# A minibinder against a bacterial mannose-6-phosphate isomerase

The starting design is a 91-residue minibinder that lays its third and fourth helices across strands and loops of the target, a bacterial mannose-6-phosphate isomerase of the cupin superfamily. All structures and binding outcomes here are computed rather than measured.

Target sequence: MQFIDASSFSAERPWGALDVAEIDNASIRLHWTDEPYVWHINDGPEVFVVLDGTIDMHYRSEGNERVELLTPGRICYAESGDEHVAHPAPEARILVIERKGSI

Starting design: GEEELFEAAKKLAKQALDALKNDDAEEMERLYEPLEAAVEAYKNSAPGSPLQIYVNHGLFILVPAIDARKLGDESDYKYYARKQIKVAKKL

In silico complex, binder last:
Amino acid sequence: MQFIDASSFSAERPWGALDVAEIDNASIRLHWTDEPYVWHINDGPEVFVVLDGTIDMHYRSEGNERVELLTPGRICYAESGDEHVAHPAPEARILVIERKGSI
Amino acid sequence: GEEELFEAAKKLAKQALDALKNDDAEEMERLYEPLEAAVEAYKNSAPGSPLQIYVNHGLFILVPAIDARKLGDESDYKYYARKQIKVAKKL
């Protein structure tokens, strides 16, 4: 049995992660970050779970930029073709579930 | 034109991917600044291009790949290397 405290996790660099598990071809990673990611377009499904801190999730909907605030316990499900970027405000720990090698 | 700037960025992105595959951290570091300049030139010439998003994403994930290699973090290195391959297929 392994137990992880997300609220105390930090990494050497923004978006650095702890590998929690691989289940079949899905990776489950705990990320820490204090810097924005980059605008990108998903090539598959991805689940973001904010476990600590805050994320401003920027995404495009019908050609317009939207922002959704993600606090602990909130979940974002992104699909293939979704364009988005996560911004910590100012720091966050996020569980990310996606296929191995997804962008 | 923007087509020439895209091909320049794509060429450097392929060189960075080859350096990644060959585990050549020195070459990856050398290529970062030229690639960054080429990506910025393309982005300025073609604002709103979907291809801009992919070249910029590839540039961004090169940094954590280099850092993971330097730290001996094999898990993170493989994670970002897989993403680089997938991003390159979009170009």
């Amino acid at each position: 049995m392994q137990f992880i405290d997300a609220s105390s996790f930090s990494a050497e660099r923004p978006w650095g992660a702890l590998d929690v598990a691989e289940i079949d071809n899905a990776s489950i990673r705990l990320h820490w970050t204090d810097e924005p990611y980059v605008w990108h377009i998903n090539d598959g499904p991805e689940v973001f779970v904010v476990l600590d801190g805050t994320i401003d999730m920027h995404y495009r909907s019908e050609g317009n930029e939207r922002v959704e605030l993600l606090t602990p316990g909130r979940i974002c499900y992104a699909e293939s073709g979704d364009e988005h970027v996560a911004h910590p405000a100012p720091e966050a720990r996020i569980l990310v579930i996606e296929r191995k090698g997804s962008i | 034109g923007e087509e020439e700037l895209f091909e320049a960025a794509k060429k450097l992105a392929k060189q960075a991917l080859d350096a990644l595959k060959n585990d050549d951290a020195e070459e990856m570091e050398r290529l970062y600044e030229p690639l960054e300049a080429a990506v910025e030139a393309y982005k300025n010439s073609a604002p709103g291009s979907p291809l801009q998003i992919y070249v910029n994403h590839g540039l961004f994930i090169l940094v954590p790949a280099i850092d993971a290699r330097k730290l001996g973090d094999e898990s993170d290195y493989k994670y970002y290397a897989r993403k680089q391959i997938k991003v390159a297929k979009k170009l």

Helix 3 rests mainly on the target's stretch from Tyr37 to Ile41. Helix 4 runs past the target's Trp15, Arg29 and His31 and along its tail, Glu98 to Ile103. Each variant makes one replacement in the binder, and is built on and compared with the best design so far.

## Around the target's Arg13, Trp15 and Arg29

What does glutamate in place of Tyr80 do to affinity for the target?

Prediction: It reduces it sharply. Tyr80, on helix 4, hydrogen-bonds to the backbone of the target's Trp15, whereas the glutamate variant has no reliable bound position. Trading a broad aromatic ring for a smaller, charged group probably spoils the fit.

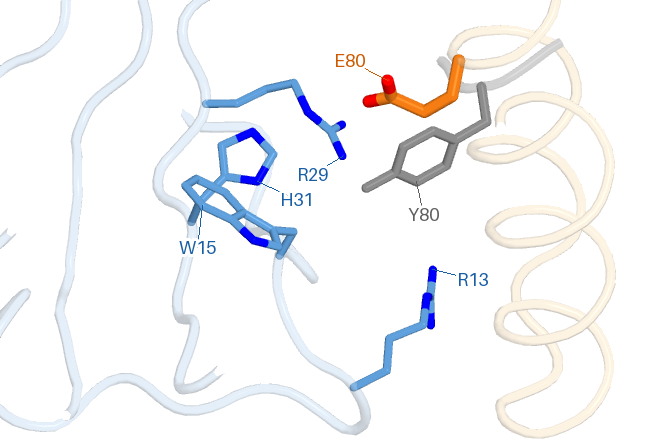
Glutamate (orange) in place of Tyr80 (gray), overlaid on the starting pose, with the target's Arg13, Trp15, Arg29 and His31 in blue. These views use one predicted model apiece and draw its polar contacts as dashes; the text counts only contacts that most of the models share.

At a best estimate, does lysine in place of Leu71 strengthen, weaken or preserve binding?

Prediction: It weakens it greatly, by this estimate. Leu71, on helix 3, only grazes the target's Glu12 and Arg13, yet with lysine the binder cannot be placed with any certainty. A positive charge beside Arg13 may be unwelcome, though such light contacts hardly explain so large a loss.

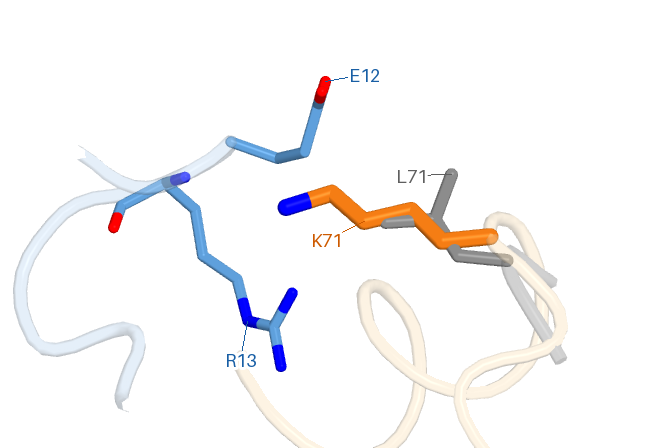
Lysine in place of Leu71, overlaid on the starting pose beside the target's Glu12 and Arg13.

Is asparagine in place of Tyr80 expected to increase affinity?

Prediction: No; a large decrease is expected. No dependable complex emerges. Asparagine can form hydrogen bonds, but is probably too short and polar to fill the ring's space beside the target's Trp15.

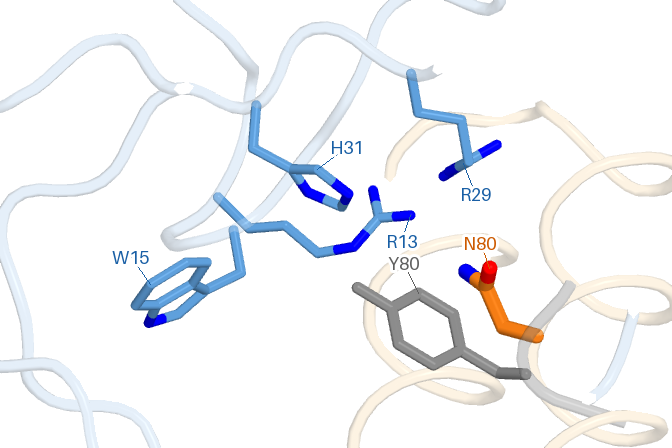
Asparagine in place of Tyr80, overlaid on the starting pose near the target's Trp15 and Arg29.

With isoleucine in place of Tyr79, how well does the design bind?

Prediction: Probably far less well than before. Tyr79, on helix 4, lies against the target's Arg29 and His31 and hydrogen-bonds to its Glu98. The variant finds no convincing position, suggesting that a branched side chain cannot match a ring against those flat groups. The starting design remains the best so far.

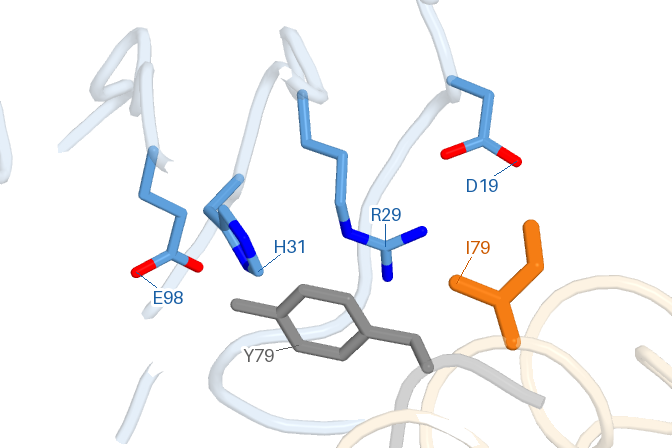
Isoleucine in place of Tyr79, overlaid on the starting pose near the target's Arg29, His31 and Glu98.

## From the target's Arg13 to its Glu98 and Tyr37

With asparagine in place of Pro64, in which direction does binding move, if at all?

Prediction: Upward; modelled binding improves. Pro64, on helix 3, simply rests against the target's Arg13, while asparagine hydrogen-bonds to it. Removing a proline may also steady the helix. Although the binder's Arg82 and Lys90 lose touch with the target's Gly101 and Ile103, respectively, Asn64 is carried forward.

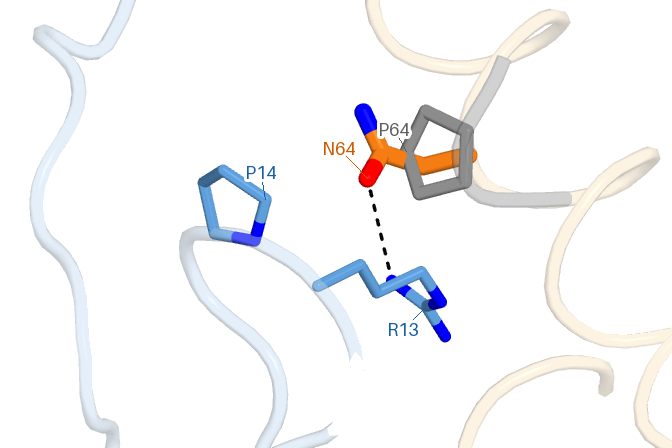
Asparagine in place of Pro64, with the target's Arg13 and Pro14.

What does arginine in place of Lys83 do to affinity?

Prediction: It reduces it, so Lys83 stays. From helix 4, both side chains form a salt bridge with the target's Glu98, hydrogen-bond to its Ser102 backbone and touch its Ile103. Only the contact with its Gly101 disappears, so arginine's bulkier tip may fit this loop less neatly.

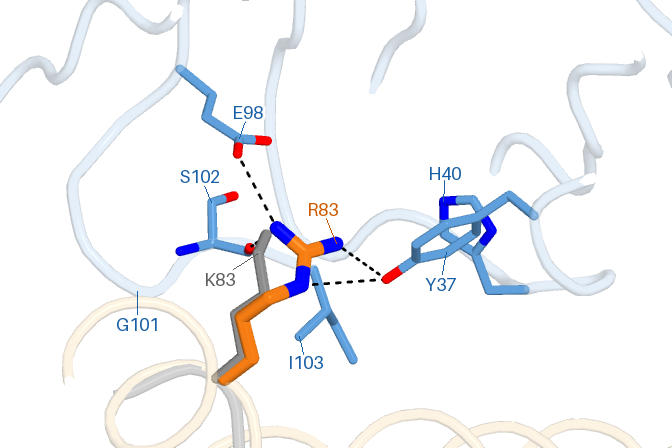
Arginine in place of Lys83, with the target's Glu98, Gly101, Ser102 and Ile103.

Is leucine in place of Ile61 estimated to strengthen, weaken or preserve binding?

Prediction: It strengthens it, by this estimate. Ile61, on helix 3, has no lasting contact with the target, and leucine just brushes the target's Tyr37. The benefit may come from a shift in seating, as the binder gains hydrogen bonds from Ser75 to the target's Arg29 and from Tyr80 to its Trp15 backbone, the latter having lapsed. The binder's Lys90 also regains the target's Ile103, while its His57 loses that contact and its Arg82 loses a salt bridge to the target's Glu22. Leu61 is kept.

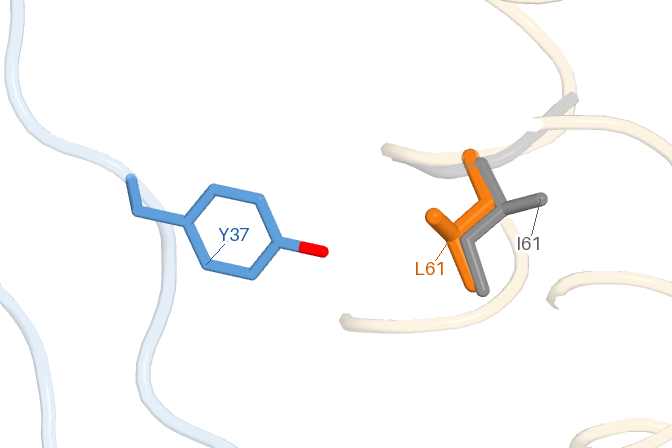
Leucine in place of Ile61, with the target's Tyr37.

## The target's Tyr37 to Ile41 stretch and the strands facing helix 4

Is leucine in place of Ile53 expected to increase affinity?

Prediction: No; little change is expected. On helix 3, both residues touch the target's Ile41 and Glu83, and leucine swaps its contact with the target's His40 for one with Trp39. This looks like an even trade, and Ile53 stays.

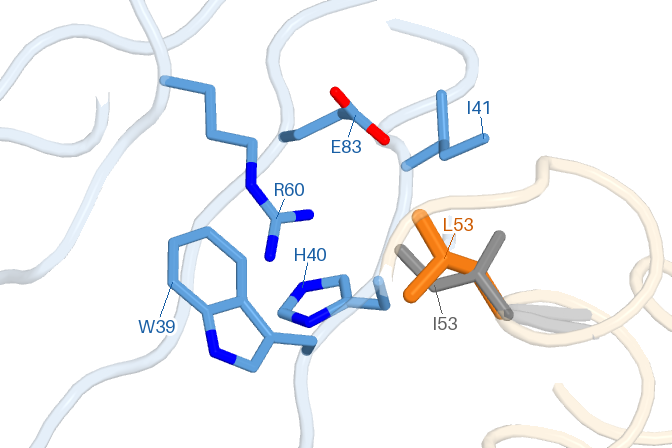
Leucine in place of Ile53, with the target's Trp39, His40, Ile41 and Glu83.

With phenylalanine in place of Tyr80, how well does the design bind?

Prediction: Probably about as well as before. The hydrogen bond to the backbone of the target's Trp15 goes, but phenylalanine leans against that residue instead. The ring therefore seems to matter more than the hydroxyl. Tyr80 is retained.

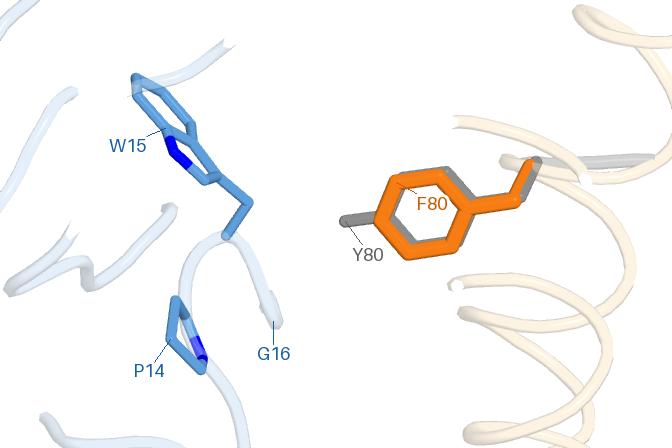
Phenylalanine in place of Tyr80, with the target's Pro14, Trp15 and Gly16.

Which way, if either, does binding move with isoleucine in place of Phe60?

Prediction: Downward; modelled binding deteriorates. Phe60, on helix 3, covers the target's Tyr37 and Val38, while isoleucine reaches only Val38. The lost contact between aromatic residues is the likely cost, and Phe60 stays.

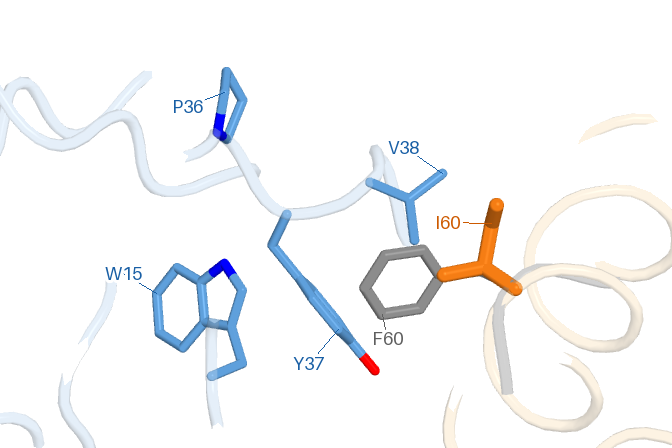
Isoleucine in place of Phe60, with the target's Tyr37 and Val38.

What does phenylalanine in place of Tyr79 do to affinity?

Prediction: It leaves it much the same. Either ring lies against the target's Arg29 and His31, and the tyrosine shows no hydrogen bond to the target's Glu98 in the best design so far, so its hydroxyl appears dispensable. The binder's His57 regains contact with the target's Ile103, but the replacement is not adopted.

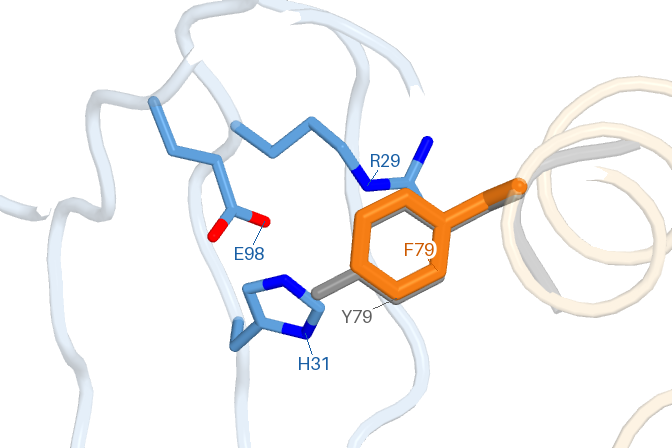
Phenylalanine in place of Tyr79, with the target's Arg29, His31 and Glu98.

At a best estimate, does glutamine in place of Tyr80 strengthen, weaken or preserve binding?

Prediction: It weakens it severely, by this estimate. Where tyrosine reaches the backbone of the target's Trp15, glutamine yields no trustworthy complex and is dropped. A longer amide apparently replaces the ring no better than asparagine does.

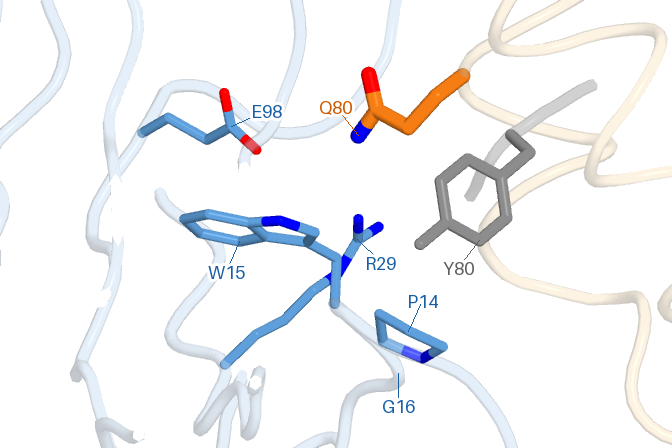
Glutamine in place of Tyr80, overlaid on the earlier pose near the target's Pro14, Trp15 and Gly16.

Is isoleucine in place of Asn56 expected to increase affinity?

Prediction: No; essentially no change is expected. Asn56, on helix 3, skims the target's Val38, and isoleucine settles against it more fully. That added nonpolar contact brings no evident advantage, so Asn56 remains.

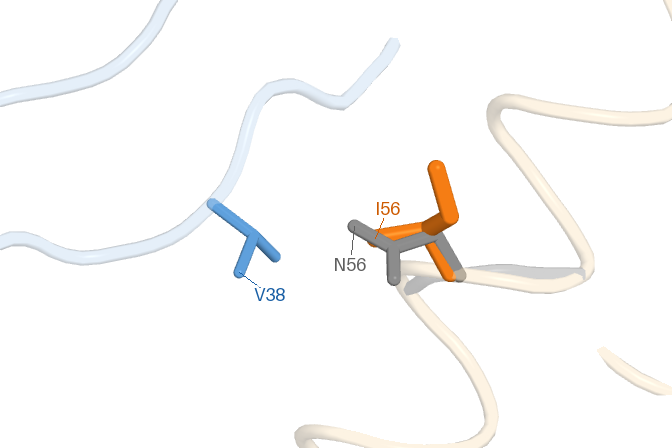
Isoleucine in place of Asn56, with the target's Val38.

## Helix 1 and the two contact helices

With alanine in place of Leu17, how well does the design bind?

Prediction: Probably far better than before. Neither residue at this helix 1 position keeps any contact with the target, and the gain elsewhere, between the binder's Lys90 and the target's Asp43, scarcely explains the result. A smaller side chain might let the binder's helices settle differently. Ala17 is carried forward.

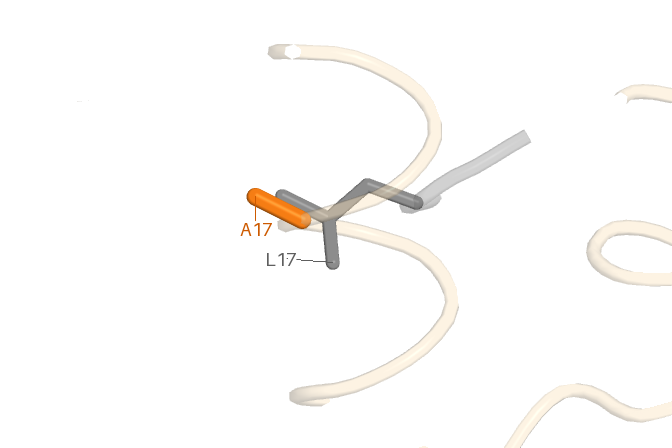
Alanine in place of Leu17, with no target residue near enough to draw.

With the binder's Ala17 present, which way does binding move, if at all, with leucine in place of Ile53?

Prediction: Neither way; modelled binding is about the same. The position again exchanges the target's His40 for Trp39 while keeping Ile41 and Glu83. These equally sized nonpolar residues seem interchangeable here, and Ile53 stays.

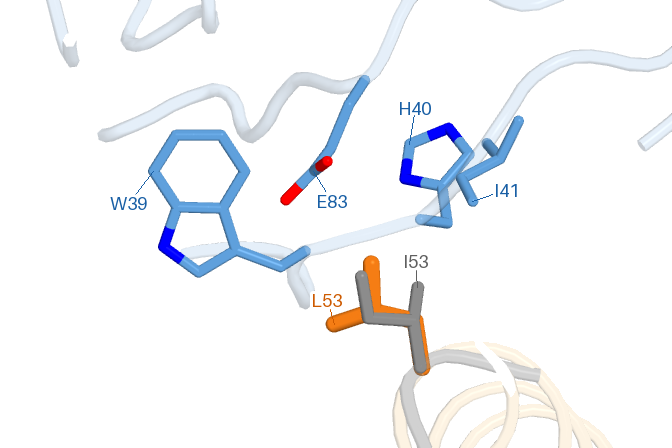
Leucine in place of Ile53, beside the target's Trp39, His40, Ile41 and Glu83.

What does glycine in place of Lys83 do to affinity?

Prediction: It reduces it greatly. Glycine loses the salt bridge to the target's Glu98 and the hydrogen bond to its Ser102 backbone, and hardly reaches its Ile103. The binder's Tyr54 and Val87 also let go of Ile103, suggesting that lysine holds the target's tail in position. A new hydrogen bond from the binder's Lys86 to the target's Gly101 backbone does not compensate, nor does separating the like charges of the binder's Arg82 and the target's Lys100. Lys83 stays.

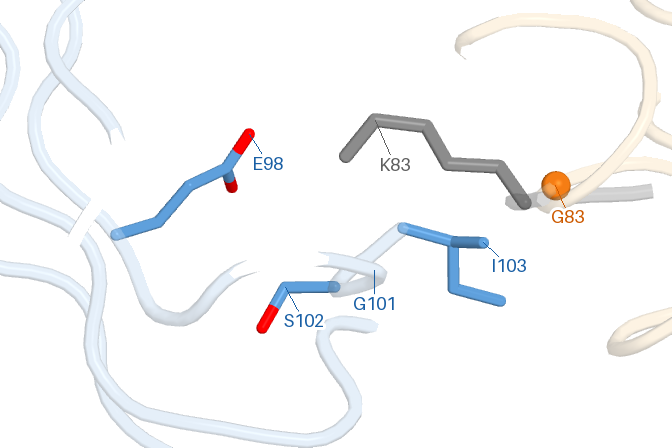
Glycine in place of Lys83, with the target's Glu98, Gly101, Ser102 and Ile103.

## The whole interface

The best design overall has alanine in place of Leu17, leucine in place of Ile61 and asparagine in place of Pro64. It is predicted to bind far better than the start, with a confidently modelled interface.

Final design: GEEELFEAAKKLAKQAADALKNDDAEEMERLYEPLEAAVEAYKNSAPGSPLQIYVNHGLFLLVNAIDARKLGDESDYKYYARKQIKVAKKL

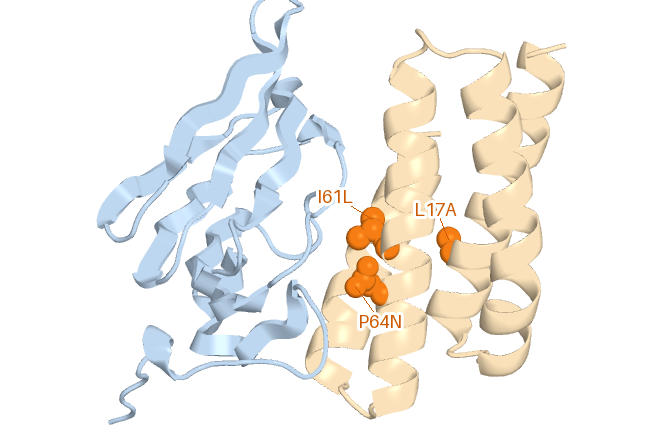
The final complex, with the target pale blue, the binder pale orange and the side chains that differ from the start as orange spheres.

On helix 4, the predictions favor aromatic rings at position 79, against the target's Arg29 and His31, and at 80, beside its Trp15. Tyrosine or phenylalanine serves at either. They also favor lysine at 83, pairing with the target's Glu98 and engaging its tail.

On helix 3, they favor phenylalanine at 60 over the target's Tyr37 and Val38, leucine at 61, and asparagine at 64 to hydrogen-bond with the target's Arg13. Position 53 accepts isoleucine or leucine, and 56 asparagine or isoleucine. Away from the interface, alanine is strongly preferred to leucine at binder position 17.

The predictions argue against acidic or amide side chains at 80, isoleucine at 60 or 79, lysine at 71, and glycine or even arginine at 83.